# Antibody Fv variants against a carrier domain-containing protein

The antibody Fv covers a surface of a carrier domain-containing protein made of helices and their adjoining loops. This surface includes an aspartate-rich stretch, a patch of methionines and isoleucines, and nearby basic residues.

Target sequence: MERNEVLEQLQGIFRSVLNEPELQLNFDMSTNDIDNWDSITNMTIISEIESRYGIHFKMRDIIKSKNVGDMCDVIIRNS

Starting Fv: VH: QVQLVQSGAEVKKPGASVKVSCKAFGYDFTTKTLHWVRQAPGQGLEWVGWIKPDRGKTNYAQKFQGRVTMTRDTSISTAYMELSRLRSDDTAVYYCARGFPFLFSGLIWGQGTMVTVSS VL: DIQMTQSPSSVSASVGDRVTIACRASESIFYVPNWYQQRPGKAPQLLIMAEDILHSGVPSRFSGSGSGTDFTLTINSLQPEDFATYYCQQISYSAVTFGGGTKLEIK

This is the structural model for those sequences.
């Protein structure tokens, strides 16, 4: 699974969970860049990713992720 | 090395305001949330709020809503907390603390600023 | 808001002892709490991030564990420099909450 393919799938999840249908996601974005992305919505985003990919995020991977790119890399590594 | 350097101690009368500064060193100031936490003498830690320095978005604890204003000047990597209508139970050490770049608030703390409110 | 309850409020122990400090959340939390050490007259310092990740320079005698509502900080082989107050911090909601603190006194 390629990084850009995962990014596009995450964009769909982020748009839905954050109610931001026009959001253009990129690898460098963090919670600093997206106001609706907070600890509560992040729990929902993680849950949707786990459901879609059939994976389980380890707490370590969640804590060490700095941006969307890191999240993509966790998904690829565990898929 | 990450360092937060705060302004010096303040003595204020009830009803006054205080503005504490926090200058950041050793990281990109705009990429991390900055928290303010206070500690009354002999007491535990009490969260006041946070500011995201890039656009100035804030979130204040309910207890301080309407009395606290958090701002920043990104050109000098400095955050500010202003607390108005001071009362004696606002006497505390006020800390600024930097969070991690994602959601989590693993905090790296400044040295603290003692604010004393007395008649 | 999620309340964090620390116990005990204070503990007295000898150098070399194993000490555990508990932190209980008022409801199950998604993110494991952080732990801080505060020495007298000093600012708090980050000790452990979630999943038992020690902050740089923190000795390996410190460890954290727990899930759901119940979390612990363990200090193996207590040293004189470990006398301090310890705080847990939950990070699961937009409002940050700390436990009430546990003061560790060394005999």
């Amino acid at each position: 699974m390629e990084r850009n393919e995962v990014l596009e799938q995450l964009q769909g999840i982020f748009r839905s969970v954050l109610n931001e249908p026009e959001l253009q996601l990129n690898f460098d974005m963090s919670t600093n860049d997206i106001d609706n992305w907070d600890s509560i919505t992040n729990m929902t985003i993680i849950s949707e990713i786990e459901s879609r990919y059939g994976i389980h995020f380890k707490m370590r991977d969640i804590i060490k992720s700095k941006n969307v790119g890191d999240m993509c890399d966790v998904i690829i590594r565990n898929s | 090395q990450v360092q937060l350097v705060q302004s010096g101690a303040e003595v204020k009368k009830p009803g006054a305001s205080v503005k504490v500064s926090c200058k950041a060193f050793g990281y990109d100031f705009t990429t991390k949330t900055l928290h303010w936490v206070r500690q009354a003498p002999g007491q535990g830690l009490e969260w006041v709020g946070w500011i995201k320095p890039d656009r100035g978005k804030t979130n204040y604890a309910q207890k301080f809503q309407g009395r606290v204003t958090m701002t920043r000047d990104t050109s000098i990597s400095t955050a500010y907390m202003e607390l108005s209508r001071l009362r004696s139970d606002d006497t505390a050490v006020y800390y600024c603390a930097r969070g991690f770049p994602f959601l989590f608030s693993g905090l790296i703390w400044g040295q603290g600023t003692m604010v004393t409110v007395s008649s | 808001d999620i309340q964090m309850t620390q116990s005990p409020s204070s503990v007295s122990a000898s150098v070399g002892d194993r000490v555990t400090i508990a932190c209980r959340a008022s409801e199950s939390i998604f993110y494991v709490p952080n732990w801080y050490q505060q020495r007298p007259g000093k600012a708090p310092q980050l000790l452990i991030m979630a999943e038992d990740i020690l902050h740089s320079g923190v000795p390996s005698r410190f460890s954290g564990s727990g899930s759901g509502t119940d979390f612990t900080l363990t200090i193996n082989s207590l040293q004189p420099e470990d006398f301090a107050t310890y705080y847990c911090q939950q990070i699961s909601y937009s409002a940050v909450t700390f436990g009430g603190g546990t003061k560790l006194e060394i005999k």

All structures and binding outcomes here are computed predictions, and none comes from an assay. Residues are numbered sequentially along each chain, rather than by an antibody numbering scheme. Each variant is made from and compared with the running best, initially the starting Fv.

## 1. Heavy-chain p.Arg55His + light-chain p.Ile91Thr

For this pair, the model expects binding to fall. Heavy-chain Arg55 in CDR-H2 forms a salt bridge with target Asp35, while light-chain Ile91 in CDR-L3 only grazes target Ser39. The variant cannot be placed reliably, so its contacts are unknown. A shorter, mostly neutral histidine probably gives up the salt bridge, although either mutation could contribute.

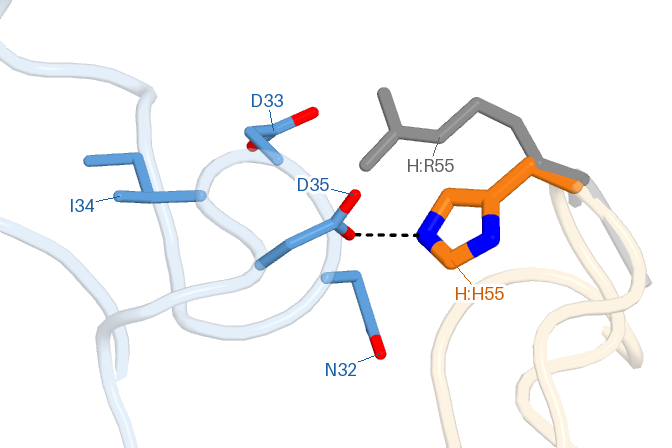
Heavy-chain p.Arg55His near target Asp33 and Asp35, with the old side chain gray, the new one orange and target residues blue. Throughout, dashed lines are the polar contacts of just the one model drawn; the description keeps to bonds found in a majority of the models.

## 2. Heavy-chain p.Phe102Tyr + p.Leu103Glu

This variant is predicted to bind far less tightly than the running best. In CDR-H3, Phe102 rests against target Thr31, Trp37, Asn42, Ser65 and Lys66, and Leu103 against target Asp38 and Ser39. The new geometry is uncertain. Burying a hydroxyl or bringing a carboxylate near target Asp38 could be costly, but the pair does not separate these possibilities.

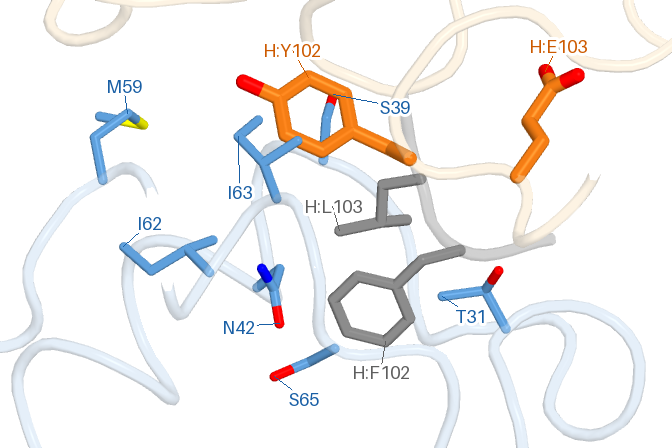
Heavy-chain p.Phe102Tyr + p.Leu103Glu overlaid on the earlier pose, near target Thr31, Ser39, Asn42 and Ser65.

## 3. Heavy-chain p.Arg55Asn + p.Leu103Pro

The expected effect of these mutations on affinity is detrimental. Asparagine lacks the charge that heavy-chain Arg55 offers target Asp35, and proline may distort CDR-H3 where Leu103 meets target Asp38 and Ser39. Without a dependable structure of the variant, both explanations remain inferences.

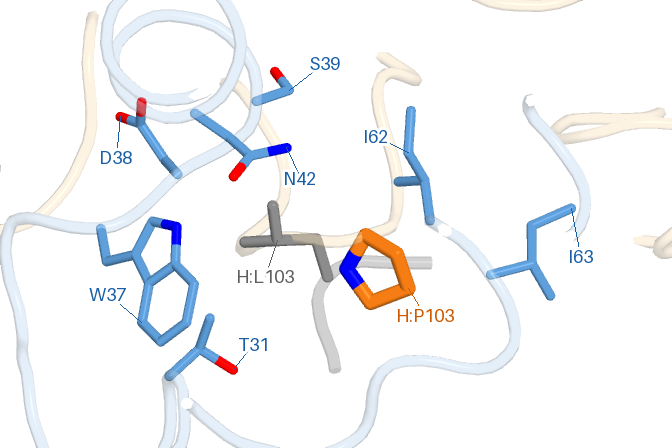
Heavy-chain p.Leu103Pro with target Trp37, Asp38 and Ser39.

## 4. Heavy-chain p.Arg55Tyr

The prediction for p.Arg55Tyr is reduced binding. Here the salt-bridge partner of target Asp35 changes alone. The tyrosine's placement is unresolved, but the result suggests that bulk and a hydrogen-bonding hydroxyl cannot replace a positive charge beside this acidic loop.

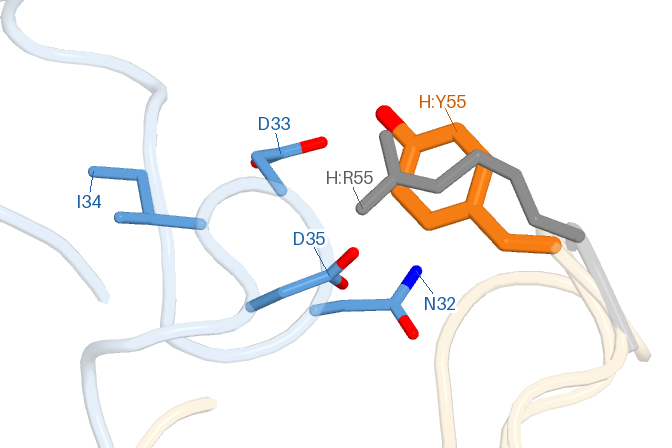
Heavy-chain p.Arg55Tyr overlaid on the earlier pose, near target Asp33 and Asp35.

## 5. Light-chain p.Tyr31Arg

In this binder, p.Tyr31Arg lowers predicted binding. The CDR-L1 tyrosine lies against target Ser39, Met43 and Met59, and hydrogen-bonds to target Asn42 and the Ser39 backbone. No trustworthy arrangement emerges for arginine, whose flexible, charged side chain plausibly suits this partly hydrophobic site less well.

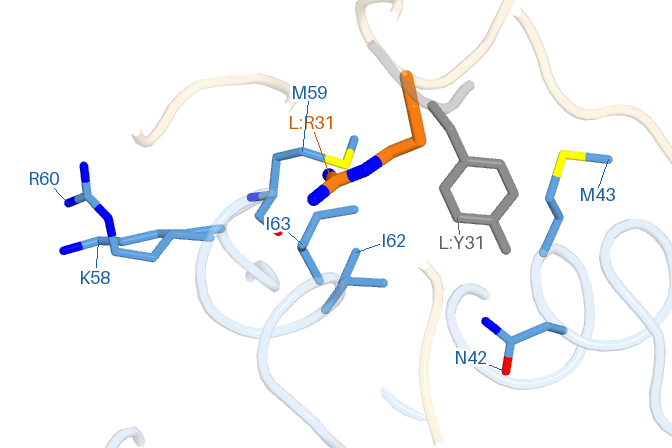
Light-chain p.Tyr31Arg overlaid on the earlier pose, near target Asn42, Met43 and Met59.

## 6. Heavy-chain p.Lys52Leu

For p.Lys52Leu, the model expects binding to fall. Lys52 in CDR-H2 donates a hydrogen bond to the backbone of target Thr31. A leucine side chain has no donor, which may explain the loss, though the variant's own contacts are undetermined.

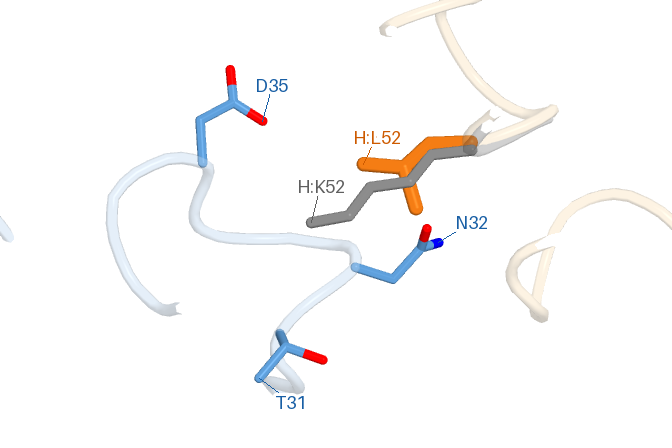
Heavy-chain p.Lys52Leu overlaid on the earlier pose, near target Thr31, Asn32 and Asp35.

## 7. Heavy-chain p.Thr30Arg + light-chain p.Tyr31Val

The modelled complex is less tight than that of the running best. Heavy-chain Thr30 in CDR-H1 bonds to target Asn32 through its backbone, which arginine could in principle also do. Valine lacks the reach and hydroxyl of light-chain Tyr31. Losing that tyrosine fits variant 5, but the pose is uncertain and neither mutation is tested alone.

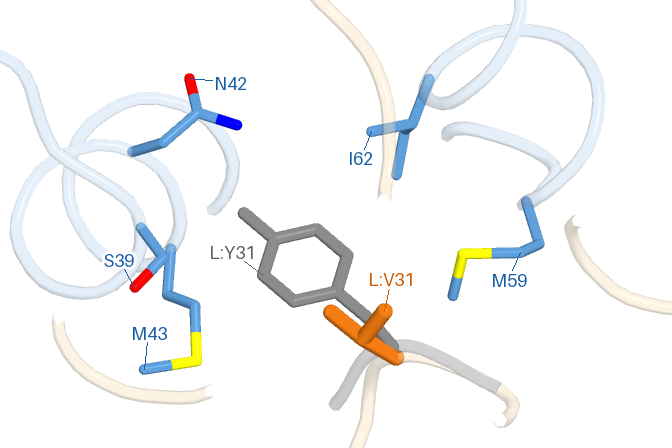
Light-chain p.Tyr31Val overlaid on the earlier pose, near target Ser39, Asn42 and Met43.

## 8. Light-chain p.Phe30Tyr

The computed effect of p.Phe30Tyr on affinity is detrimental. Phe30 in CDR-L1 sits against target Met43 and Ile46. The model cannot position the variant with confidence, but an added hydroxyl might shed water without finding a partner on this nonpolar patch. The starting Fv remains the running best.

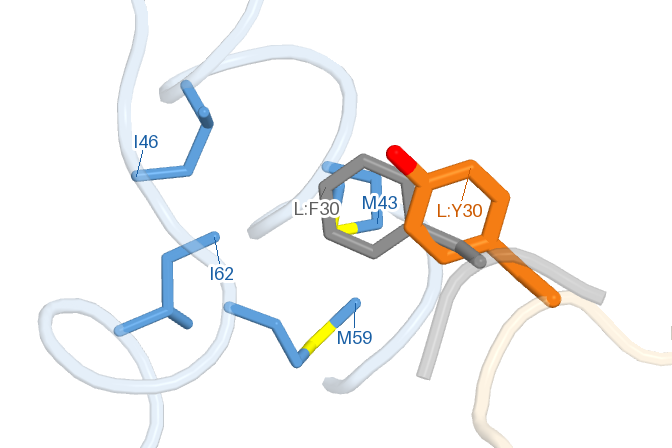
Light-chain p.Phe30Tyr with target Met43, Ile46, Met59 and Ile62.

## 9. Heavy-chain p.Asp54Lys

The prediction for p.Asp54Lys is enhanced binding. The CDR-H2 aspartate only brushes target Asn32. Lysine lies along target Asn32 and Asp33, bonding to the former through its backbone and forming a salt bridge with the latter. The charge reversal plausibly suits this acidic stretch.

Heavy-chain Lys52 also gains contact with target Asn32 and hydrogen bonds to the Ile34 and Trp37 backbones. In exchange, heavy-chain Thr30 loses its bond to target Asn32, light-chain Tyr31 its bond to target Ser39, and light-chain Tyr93 its packing against target Ile40. This variant becomes the running best.

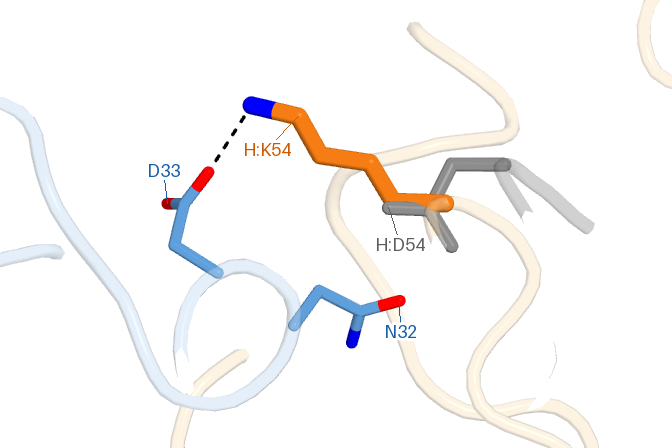
Heavy-chain p.Asp54Lys with target Asn32 and Asp33.

## 10. Light-chain p.Tyr93Ser

In this binder, p.Tyr93Ser boosts predicted binding. The CDR-L3 tyrosine now has only marginal contact with target Ser39 and Ile40, whereas serine hydrogen-bonds to Ser39 through its own backbone. Removing an underused ring may let the loop settle closer. The mutation is carried forward.

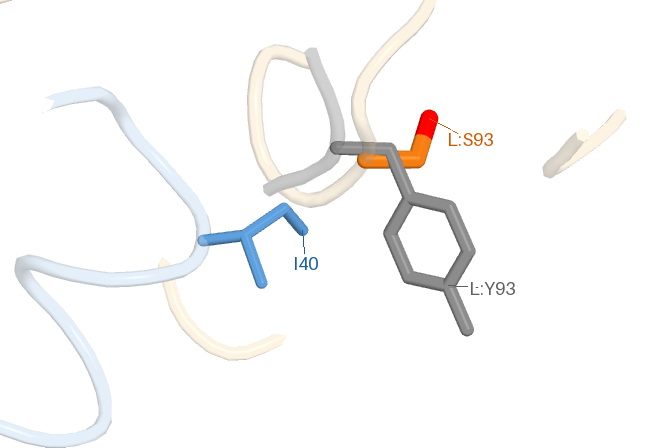
Light-chain p.Tyr93Ser with target Ile40.

## 11. Heavy-chain p.Lys32Gln

For p.Lys32Gln, the model expects binding to hold. Both lysine and glutamine at this CDR-H1 position scarcely reach target Asn32, so the charge appears to matter little here. The mutation is not retained.

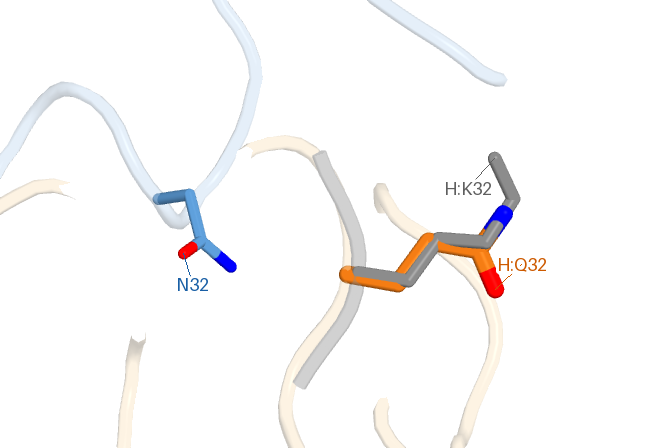
Heavy-chain p.Lys32Gln with target Asn32.

## 12. Heavy-chain p.Thr31Ile + p.Lys52Ala

This variant is predicted to bind far less tightly than the running best. Heavy-chain Lys52 hydrogen-bonds to the backbones of target Thr31, Ile34, Asp35 and Trp37, whereas alanine merely contacts target Asn36. In CDR-H1, position 31 trades glancing contact with target Ser30 and Asn32 for a similar touch on Asp35. The binder shifts, and heavy-chain Lys54 loses its packing and its salt bridge to target Asp33. Loss of the Lys52 network is the likelier cause, although it is not isolated.

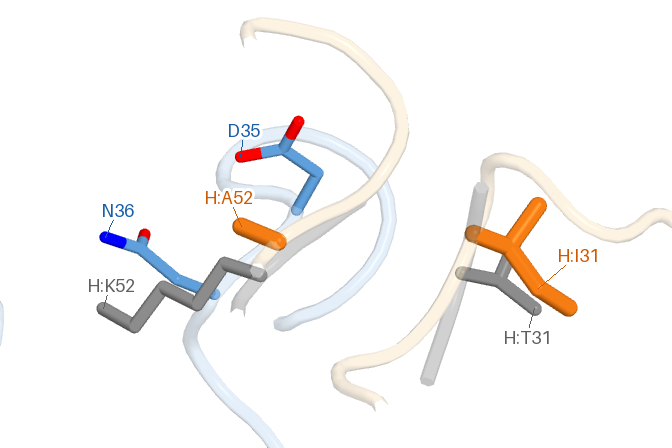
Heavy-chain p.Thr31Ile + p.Lys52Ala near target Asp35 and Asn36, with the old binder overlaid on the new pose.

## 13. Heavy-chain p.Thr31His + p.Phe104Arg

The expected effect of this pair on affinity is strongly detrimental. Phe104 in CDR-H3 now covers target Asp38 and Ser39, while its replacement lies against target Ile63. Heavy-chain His31 gains a backbone hydrogen bond to target Asn32, and light-chain Ile53 reaches target Ile63. However, heavy-chain Lys54 and Arg55 stop packing against target Asp33, and light-chain Ser93 loses its bond to target Ser39. Removing the ring may unsettle the wider interface, though histidine could also contribute.

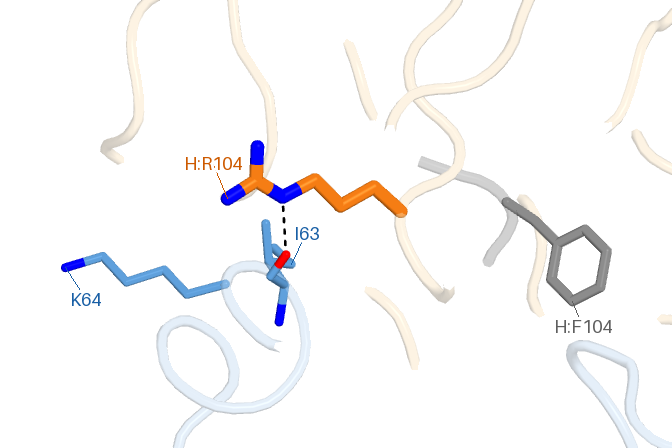
Heavy-chain p.Phe104Arg near target Ile63 and Lys64, with the old binder overlaid on the new pose.

## 14. Heavy-chain p.Lys52Arg + p.Leu103Tyr

The prediction for this pair is greatly reduced binding. Arginine keeps the lysine's backbone partners and packing. Tyrosine reaches target Ile63, whereas heavy-chain Leu103 has no consistent contact in the running best, and heavy-chain Thr31 gains a backbone bond to target Asn32. These contacts do not explain the large loss.

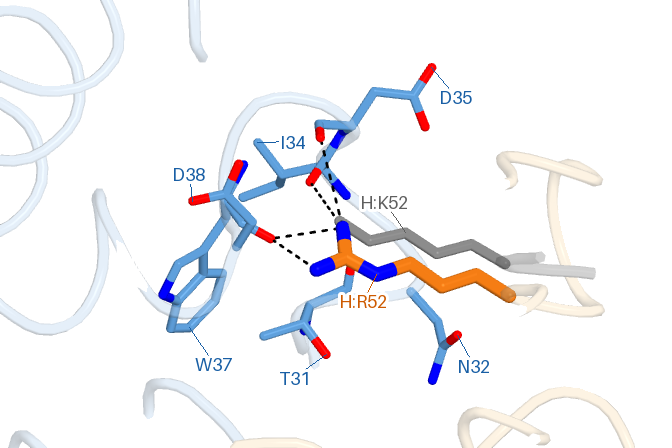
Heavy-chain p.Lys52Arg with target Thr31, Ile34, Asp35 and Trp37.

## 15. Heavy-chain p.Leu103Glu

In this binder, p.Leu103Glu leaves predicted binding about the same. Unlike the disengaged leucine, glutamate hydrogen-bonds to the target Ser39 backbone, but it also presses against the like-charged target Asp38. Heavy-chain Phe104 gains contact with target Asn42, while light-chain Ser93 loses its hydrogen bond. Gains and costs may cancel, and the mutation is not retained. This tolerance casts suspicion on p.Phe102Tyr in variant 2, although the background differs.

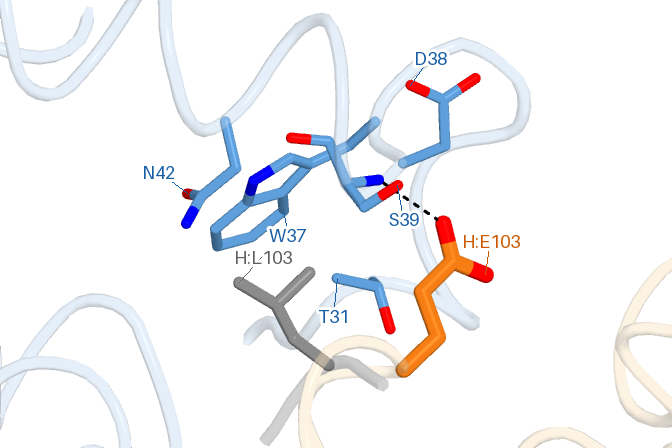
Heavy-chain p.Leu103Glu with target Asp38, Ser39 and Asn42.

## 16. Heavy-chain p.Pro101Phe + p.Phe102Asn

For this pair, the model expects binding to rise. In CDR-H3, Pro101 only skims target Lys66, while Phe102 contacts target Thr31, Trp37, Ser65, Lys66 and Met71. The new Phe101 lies against target Ile63, Lys64 and Lys66, and Asn102 hydrogen-bonds to the backbones of target Ile62, Ile63 and Ser65.

Heavy-chain Thr31 gains a backbone bond to target Asn32, and heavy-chain Leu103 and Phe104 gain packing against target Asp38 and Asn42, respectively. Light-chain Ser93 loses its bond to target Ser39. The ring and amide appear complementary, but neither can be credited alone. Both are carried forward.

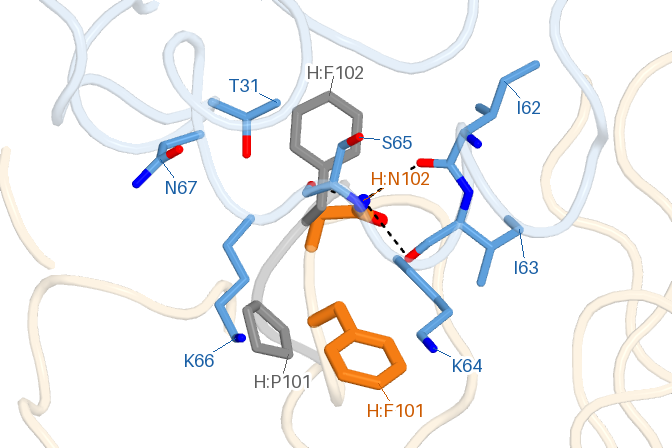
Heavy-chain p.Pro101Phe + p.Phe102Asn with target Ile62, Ile63, Lys64, Ser65 and Lys66.

## The resulting design and the target's preferences

Variant 16 is the overall best, combining heavy-chain p.Asp54Lys + p.Pro101Phe + p.Phe102Asn with light-chain p.Tyr93Ser. It is predicted to bind far better than the starting Fv, with a confidently modelled interface.

Final Fv: VH: QVQLVQSGAEVKKPGASVKVSCKAFGYDFTTKTLHWVRQAPGQGLEWVGWIKPKRGKTNYAQKFQGRVTMTRDTSISTAYMELSRLRSDDTAVYYCARGFFNLFSGLIWGQGTMVTVSS VL: DIQMTQSPSSVSASVGDRVTIACRASESIFYVPNWYQQRPGKAPQLLIMAEDILHSGVPSRFSGSGSGTDFTLTINSLQPEDFATYYCQQISSSAVTFGGGTKLEIK

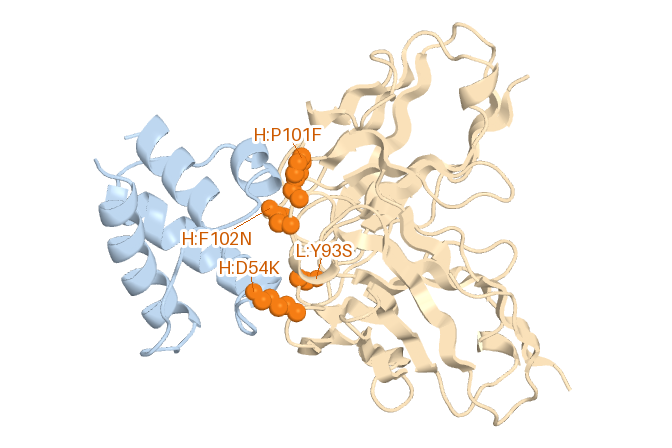
The final complex, with the target pale blue, the binder pale orange and side chains that differ from the start as orange spheres.

Against the target's acidic stretch, the predictions favor a positively charged CDR-H2: heavy-chain Lys52 for backbone hydrogen bonds, and Lys54 and Arg55 for salt bridges to target Asp33 and Asp35. In CDR-H3, they favor aromatic rings at 101 and 104, with Phe101 accompanied by an asparagine at 102 that engages the target backbone. In the light chain, they favor nonpolar Phe30 against target Met43 and Ile46, Tyr31 for combined packing and hydrogen bonding, and a small serine over tyrosine at 93.

The predictions argue against neutral replacements at heavy-chain 52 or 55, a hydroxyl on light-chain Phe30, and removal of light-chain Tyr31. Arginine at heavy-chain 52 or 104, tyrosine at 102 or 103, and proline at 103 also warrant caution, although each is assessed only alongside another mutation.